# A nanobody against a Desulfovibrio esterase

The target is an esterase from Desulfovibrio, and the sequence used here may be just one domain of it. The site is mostly helical, with some loop along its edge, and mixes hydrophobic patches with polar and acidic side chains.

Target sequence: MIAYVHGFNSSPASNTFGLLRRVFPNAHALRYPSSGLFPENLAHLQGQVAALRAEEAGPLVLVGSSLGGFYASQLSALLACNCALFNPVVRPAQALRQFVGPNTCFHGGQRWEFTDEMCDSYAIFSDARKAFVERLVVLGRADTLLDPAEARAYWKNHARIHETDDGHSLAALDGIITETLAAWQQ

The binder is a 119-residue nanobody, which starts as: QVQLVESGGGLVQAGGSLRLSCAASGSIGIIYLQGWYRQAPGKQRELVATILLPDYIQYADSVKGRFTISRDNAKNTVYLQMNSLKPEDTAVYYCRHLSVRGLLVTYYWGQGTQVTVSS

Co-folded model of the target and the binder:
């Protein structure tokens, strides 16, 4: 089964999850509050996966984009399952610092505060690269929000790196992505 | 109703040690996270250390190498060993448990225990 983790200030209503559902109609969206502390959100995601596994047999495959890619990489290591990471954040405290202050949710328009405490909770995390799992890291060459070279260097020798001509968001799931995700569910 | 009770706080000289304990009363269900947080007067509450199932442990950078989180599942208790204490570690320390049942997340807080480190 596929479980998807959304990015910062996002929800299961993301376009990336929509692309995933078109190819894999049984894909599940996990959710976490962007206002949560990293370890608390990770525990919340672990519990959601446990509930899905109690009702659905077969290999777990995690998919995440942007900050959700960071979460998927951490959860993959914790659960010993394969993952696909789309334009993943690899230094989340640094990437999120610019958003400290008032924010508006991308879906639904609710206002909320991103605090230094919330951001600092991402500063220290376990090294997911030590886990013996398969990973597909998909990088958009035109990504101007995250430097693809940073994620490429971080995941070098720990993942299969697949580069596309996309920006920060994938326009579609190509054959390498869809065939890999299909094979991991077997 | 579940309560978390912290103990082991007190007054200690700089360079000293303390061990905090946090015991849960009642039935919590499956606990996915146990953690320690602290709040100094006039400051925001900050994360100190967490342990997730099975043994995913994290520390704040300010305490790494000096503090150790551990647990005893038989006693339903989480501990914080605090060594090489500094005056800036002075705060009320709170224990937190997080239980998850499907999509339902339940957060538990302790009432706090004072730690004071004199210079």
């Amino acid at each position: 089964m596929i479980a998807y983790v959304h990015g910062f200030n996002s929800s299961p209503a993301s376009n990336t999850f929509g692309l995933l559902r078109r190819v894999f109609p049984n894909a599940h969206a996990l959710r976490y509050p962007s206002s949560g502390l990293f370890p608390e959100n990770l525990a919340h995601l672990q519990g959601q996966v446990a509930a899905l596994r109690a009702e659905e047999a077969g290999p777990l495959v995690l998919v995440g984009s942007s900050l959700g890619g960071f979460y998927a990489s951490q959860l993959s290591a914790l659960l010993a399952c394969n993952c696909a990471l789309f334009n993943p954040v690899v230094r989340p405290a640094q990437a999120l610092r610019q958003f400290v202050g008032p924010n508006t949710c991308f879906h639904g328009g609710q206002r909320w505060e991103f605090t230094d405490e919330m951001c600092d909770s991402y500063a220290i995390f376990s090294d997911a690269r030590k886990a013996f799992v398969e990973r597909l890291v998909v990088l958009g060459r035109a990504d101007t929000l995250l430097d693809p070279a940073e994620a490429r260097a971080y995941w070098k020798n720990h993942a299969r790196i697949h580069e596309t001509d996309d920006g920060h968001s994938l326009a579609a799931l190509d054959g390498i992505i869809t065939e890999t995700l299909a094979a991991w569910q077997q | 109703q579940v309560q978390l009770v912290e103990s082991g706080g007190g007054l200690v000289q700089a360079g000293g040690s303390l061990r905090l304990s946090c015991a849960a009363s009642g039935s919590i269900g499956i606990i996915y996270l146990q953690g320690w947080y602290r709040q100094a007067p006039g400051k925001q509450r900050e994360l100190v250390a967490t342990i997730l199932l099975p043994d995913y442990i994290q520390y704040a950078d300010s305490v790494k190498g000096r503090f150790t989180i551990s647990r005893d599942n038989a006693k339903n208790t989480v501990y914080l060993q605090m060594n090489s204490l500094k005056p800036e570690d002075t705060a009320v320390y709170y224990c937190r448990h997080l239980s998850v049942r499907g999509l339902l997340v339940t957060y538990y807080w302790g009432q706090g225990t004072q730690v004071t480190v004199s210079s």

Numbering runs sequentially along each chain and follows no antibody scheme. Every structure and effect described here is computed, and none is measured. Each trial makes one mutation in the running best, which at first is the starting design.

## CDR3 and the target helix from E40 to A51

Would L to F at position 98 hurt how this binder sticks to the target? Yes, it is predicted to hurt a great deal. The binder's L98, in CDR3, rests against the target's E40, and with phenylalanine there the complex cannot be modelled with confidence. The ring may be too bulky for the space, though there are no reliable new contacts to check that against. Leucine stays.

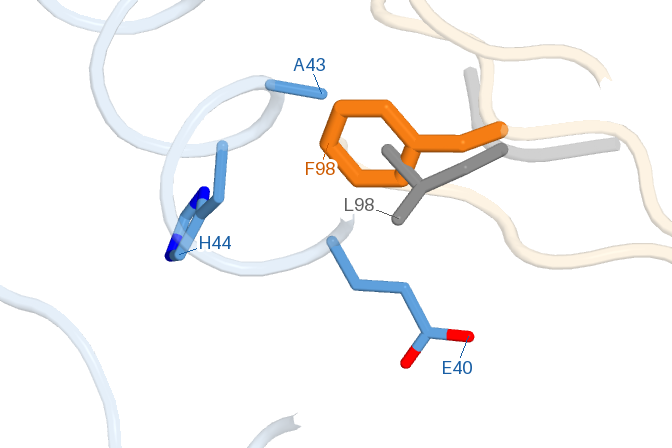
L to F at position 98 beside the target's E40, A43 and H44, with the old side chain gray, the new one orange and target residues blue. Only one of the repeated predictions is pictured each time, with dashes for its possible hydrogen bonds; only those that persist from model to model count as bonds in the text.

Which better describes the variant with V to P at position 105, a stronger binder than the running best or a weaker one? A stronger one, by prediction. Valine and proline both lie against the target's H44, so this contact alone does not explain the gain. Proline restricts the backbone, and it may steady CDR3 in a shape that suits the helix. P105 is carried forward into the running best.

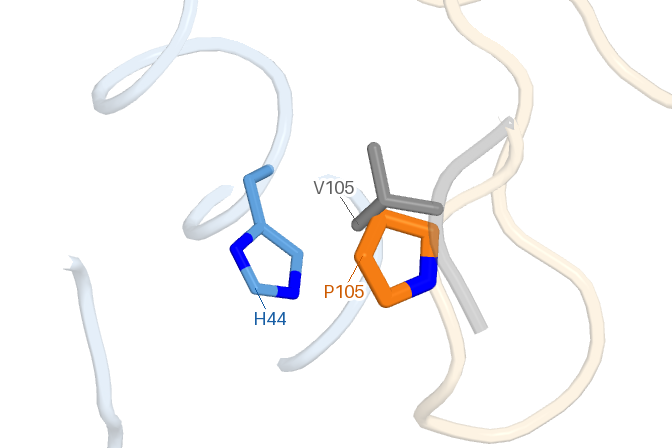
V to P at position 105, with the target's H44.

With that proline in place, would you expect L to F at position 98 to help the binder engage the target? No, it should greatly hinder engagement. The binder's L98 now touches the target's A43 as well as E40, and phenylalanine again leaves the binder without a dependable placement. Seeing this in both backgrounds strengthens the inference that the space suits leucine better than an aromatic ring.

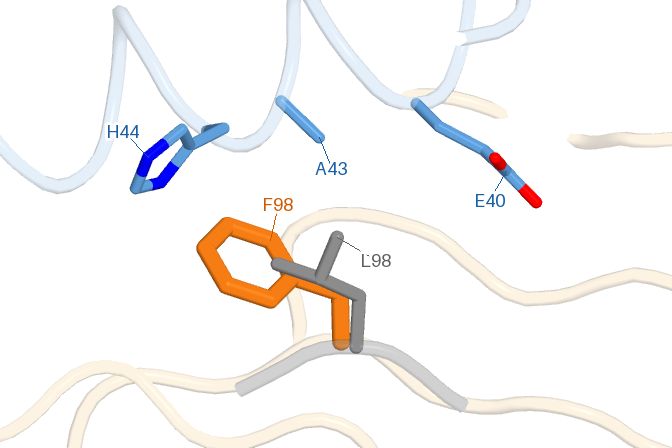
L to F at position 98 in the P105 background, with the target's E40, A43 and H44.

Does V to L at position 100 make a better binder, a worse one or an equivalent one? A far worse one, as computed. The binder's V100 sits against the target's H44 and G47, and leucine keeps those partners, while the binder's Y32 picks up the target's A50. The contacts do not account for the loss. Glycine leaves a shallow spot on a helix, which a longer side chain may fit less well. Valine is retained.

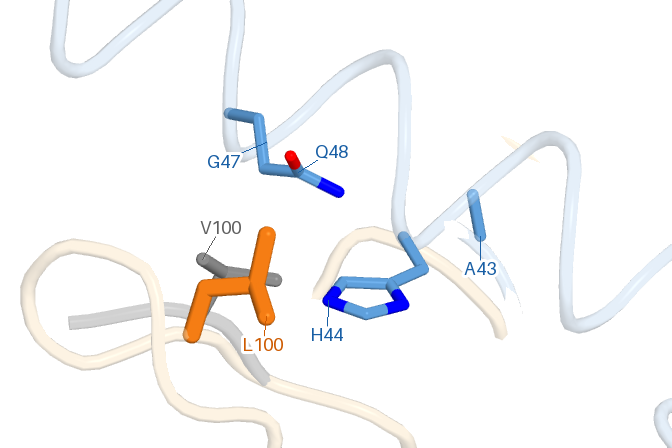
V to L at position 100, with the target's A43, H44, G47 and Q48.

Would G to T at position 102 hurt the binder's grip? Yes, the predicted damage is large. The binder's G102 only grazes the target's G47 and A51, and threonine finds no lasting partner. Elsewhere the binder's L103 gains the target's A51, but its V100 leaves the target's H44, and its Y56 loses a hydrogen bond to the backbone of the target's S126. Such scattered changes suggest that the loop, and perhaps the whole binder, shifts.

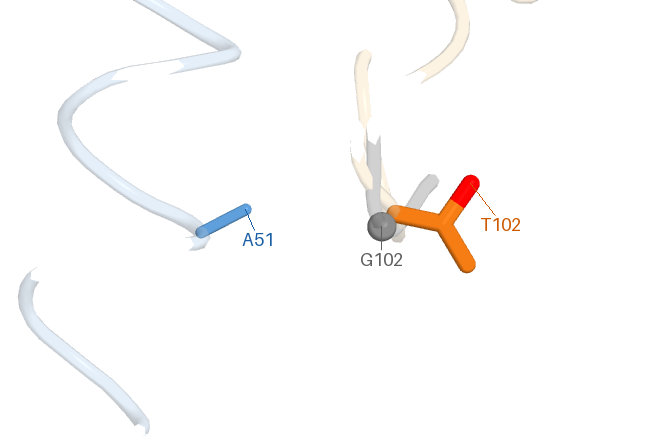
G to T at position 102, with the target's A51.

Is the variant with G to F at position 102 stronger or weaker than the running best? Much weaker, according to the prediction. The ring makes no consistent contact with the target, although the binder's Y32 again reaches the target's A50. A small polar side chain and a large hydrophobic one both do badly here, so the loop may need a backbone bend that glycine adopts most easily. G102 remains.

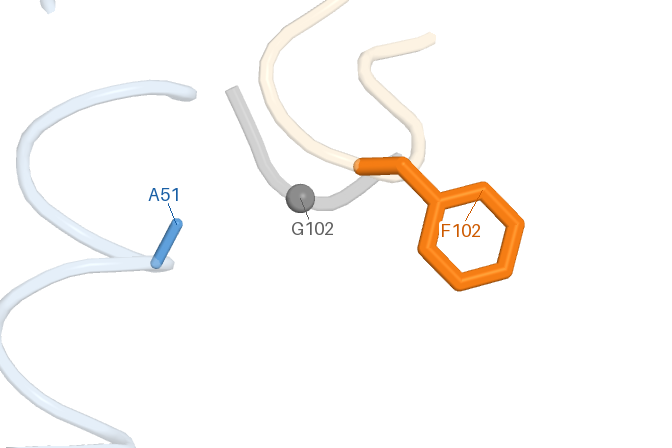
G to F at position 102, with the target's A51.

## CDR2 and the surface around the target's F38, L42 and Q46

Would you expect L to Y at position 52 to help engagement? No, it is expected to hinder it severely. The binder's L52 nestles against the target's L42 and A43, a nonpolar patch well suited to leucine. With tyrosine, no trustworthy arrangement of the complex emerges. The patch probably selects for shape, and a long, flat ring with a hydroxyl is a poor copy of leucine. L52 is kept.

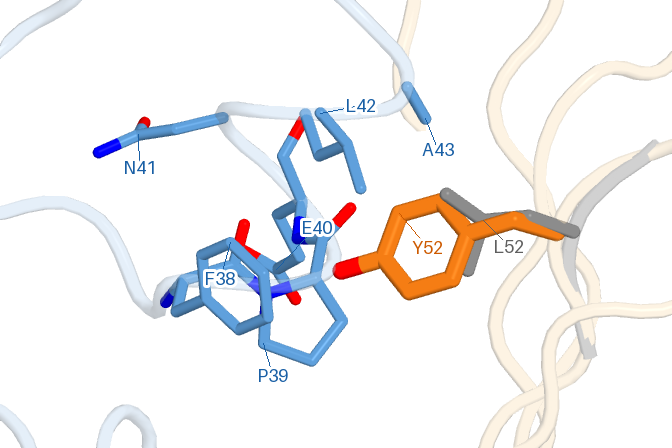
L to Y at position 52, laid onto the earlier design's pose, with the target's F38 through A43.

Does L to S at position 53 leave the binder better, worse or about the same? Far worse, in the prediction. The binder's L53 hydrogen-bonds to the target's Q46 through its backbone, which serine could do too, yet the variant cannot be placed with any certainty. That bond therefore does not explain the result. The leucine side chain may help support CDR2, and it stays.

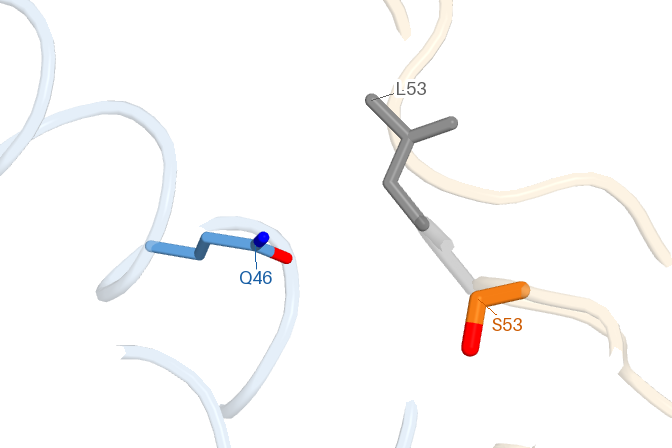
L to S at position 53, laid onto the earlier design's pose, with the target's Q46.

Would Q to M at position 58 hurt how the binder sticks? No, it should actually help. The binder's Q58 leans on the target's F38 and hydrogen-bonds to the backbone of the target's I124. Methionine gives up that bond, keeps F38 and adds the target's P39. A flexible nonpolar side chain plausibly suits these rings well enough to outweigh the lost bond. M58 joins P105 in the running best.

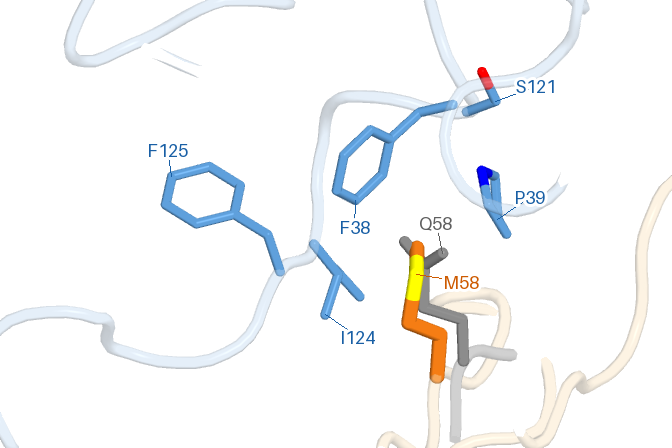
Q to M at position 58, with the target's F38, P39, S121, I124 and F125.

## The CDR loops along the target's E40, A43, H44 and G47

Which describes the variant with P to Y at position 105, stronger or weaker? Weaker, as modelled. Tyrosine still meets the target's H44, but contacts move elsewhere. The binder's L47, L52 and Y56 gain the target's I124, L78 and A77, respectively. Meanwhile the binder's Y32 leaves the target's A43, its V100 leaves H44, and its Y56 loses the bond to the S126 backbone. Valine, proline and tyrosine all reach H44, so proline's advantage may lie in its compact, rigid shape. It is retained.

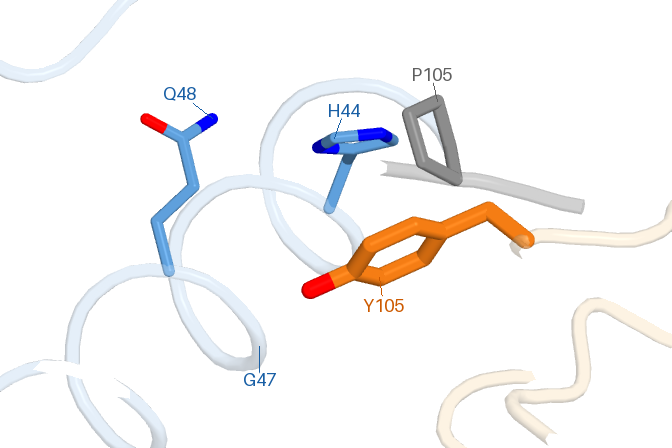
P to Y at position 105, with the target's H44, G47 and Q48.

Would you expect Y to D at position 107 to help the binder engage? No, it should be a major hindrance. The binder's Y107, in CDR3, only brushes the target's E40, yet with aspartate the model cannot settle on a bound position. A negative charge near a glutamate could be unfavorable, but the mutation also removes an aromatic ring, and this trial cannot separate the two effects.

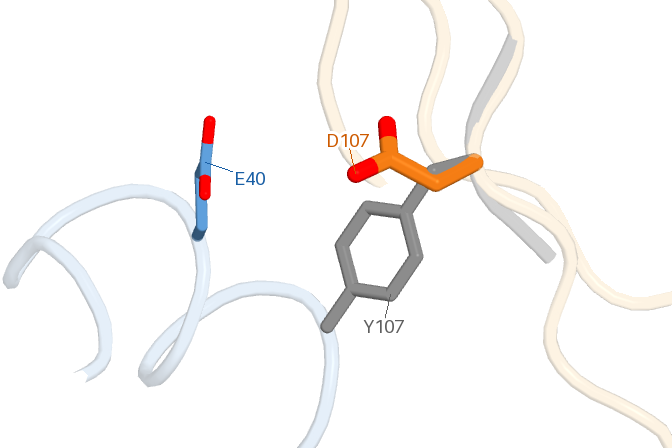
Y to D at position 107, laid onto the earlier design's pose, with the target's E40.

Is the binder better, worse or equivalent with Y to L at position 32? It is predicted to be far worse. The binder's Y32, in CDR1, spreads over the target's A43, Q46 and G47, and with leucine the docking becomes uncertain. Alanine and glycine leave a flat stretch of helix, which a broad ring probably covers better than a shorter, branched side chain. Y32 stays.

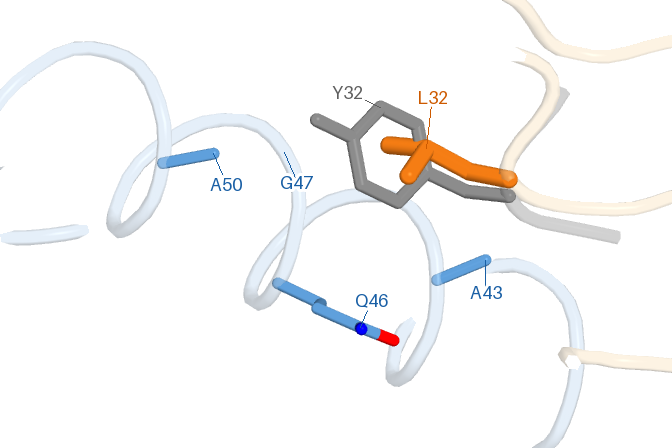
Y to L at position 32, with the target's A43, Q46, G47 and A50.

Would L to M at position 52 hurt binding? Yes, and the computed loss is large. Methionine touches the target's L42 and A43 just as leucine does, and the binder's Y32 gains the target's A50. In CDR3, however, the binder's L98 loses the target's E40, and its L103 loses a backbone hydrogen bond to the target's H44. Together with the tyrosine result, this suggests that leucine's particular shape helps seat the whole binder. L52 remains.

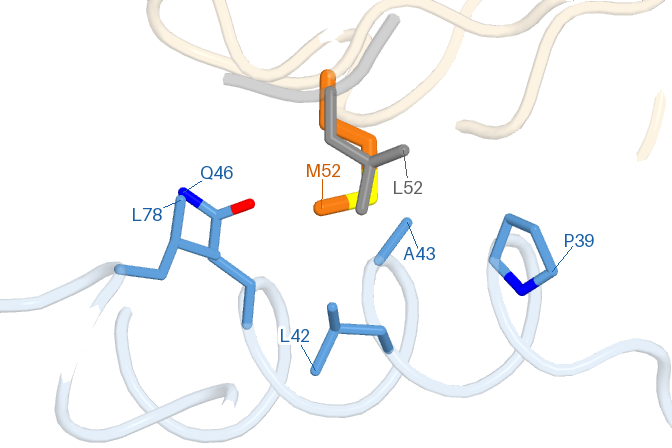
L to M at position 52, with the target's P39, L42, A43, Q46 and L78.

Is the variant with Y to I at position 107 a stronger binder or a weaker one? The prediction is much weaker. Tyrosine's light touch on the target's E40 gives way, once more, to a complex that cannot be reliably modelled. Isoleucine is uncharged, so repulsion cannot be the shared explanation at this position. More likely the ring supports CDR3 itself, and Y107 is kept.

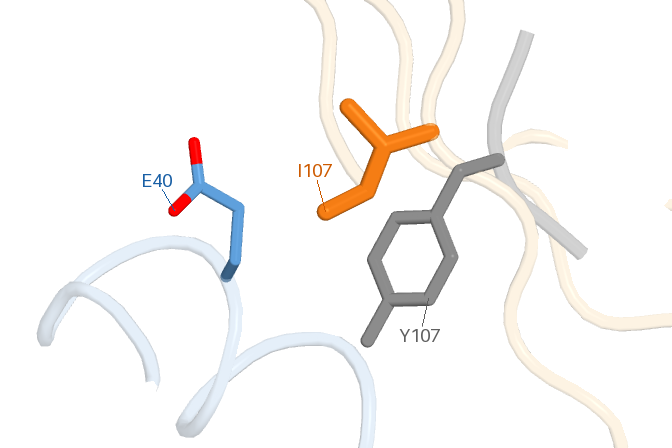
Y to I at position 107, with the target's E40.

Would you expect V to A at position 100 to help engagement? No, it should hinder it. Valine touches the target's H44 and G47, while alanine holds on to neither. The binder's Y32 gains the target's A50, but its L98 loses the target's E40, and its L103 loses both the target's Q48 and the backbone bond to H44. With alanine seemingly too short and leucine too long, valine appears to be the best fit of the three.

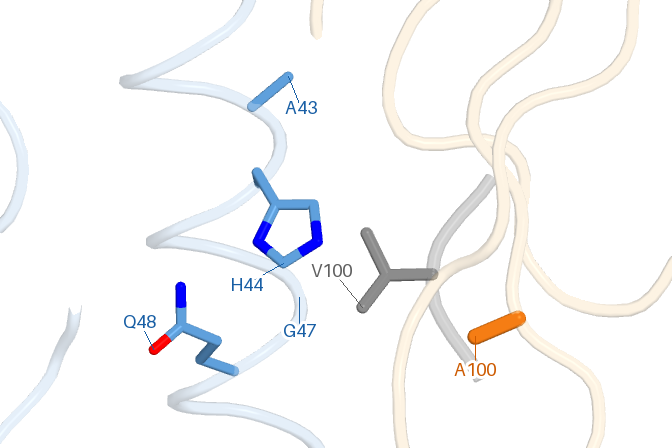
V to A at position 100, with the target's A43, H44, G47 and Q48.

## The whole interface

The best design overall carries V to P at position 105 and Q to M at position 58. It is predicted to bind far better than the starting design, though confidence in its modelled interface is only moderate.

Final sequence: QVQLVESGGGLVQAGGSLRLSCAASGSIGIIYLQGWYRQAPGKQRELVATILLPDYIMYADSVKGRFTISRDNAKNTVYLQMNSLKPEDTAVYYCRHLSVRGLLPTYYWGQGTQVTVSS

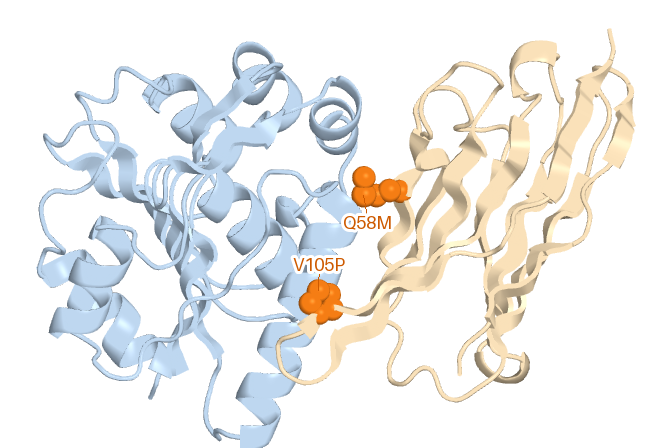
The final complex, with the target pale blue, the binder pale orange and the side chains that differ from the start as orange spheres.

What does this target want from a binder? The predictions favor closely fitted, mostly nonpolar side chains along its helix. On the binder, that means methionine at 58 against the target's F38 and P39, leucine at 52 against L42 and A43, and tyrosine at 32 across A43, Q46 and G47. In CDR3 they favor leucine at 98 beside the target's E40 and A43, valine at 100 over H44 and G47, and proline at 105 against H44. The binder's L53, G102 and Y107 are also worth keeping, probably for loop shape.

Polar contacts complete the modelled interface, although no trial mutates these residues. The binder's R96 forms a salt bridge with the target's E40, its Y37 hydrogen-bonds to the same glutamate, and its Y56 hydrogen-bonds to the target's Q74 and S126 backbone.

The predictions argue against aromatic rings at binder positions 52, 98, 102 and 105, and against trading away the tyrosines at 32 and 107. They also warn against trusting conservative swaps at 52 and 100, where a side chain can keep the same target partners and still give a far weaker predicted binder.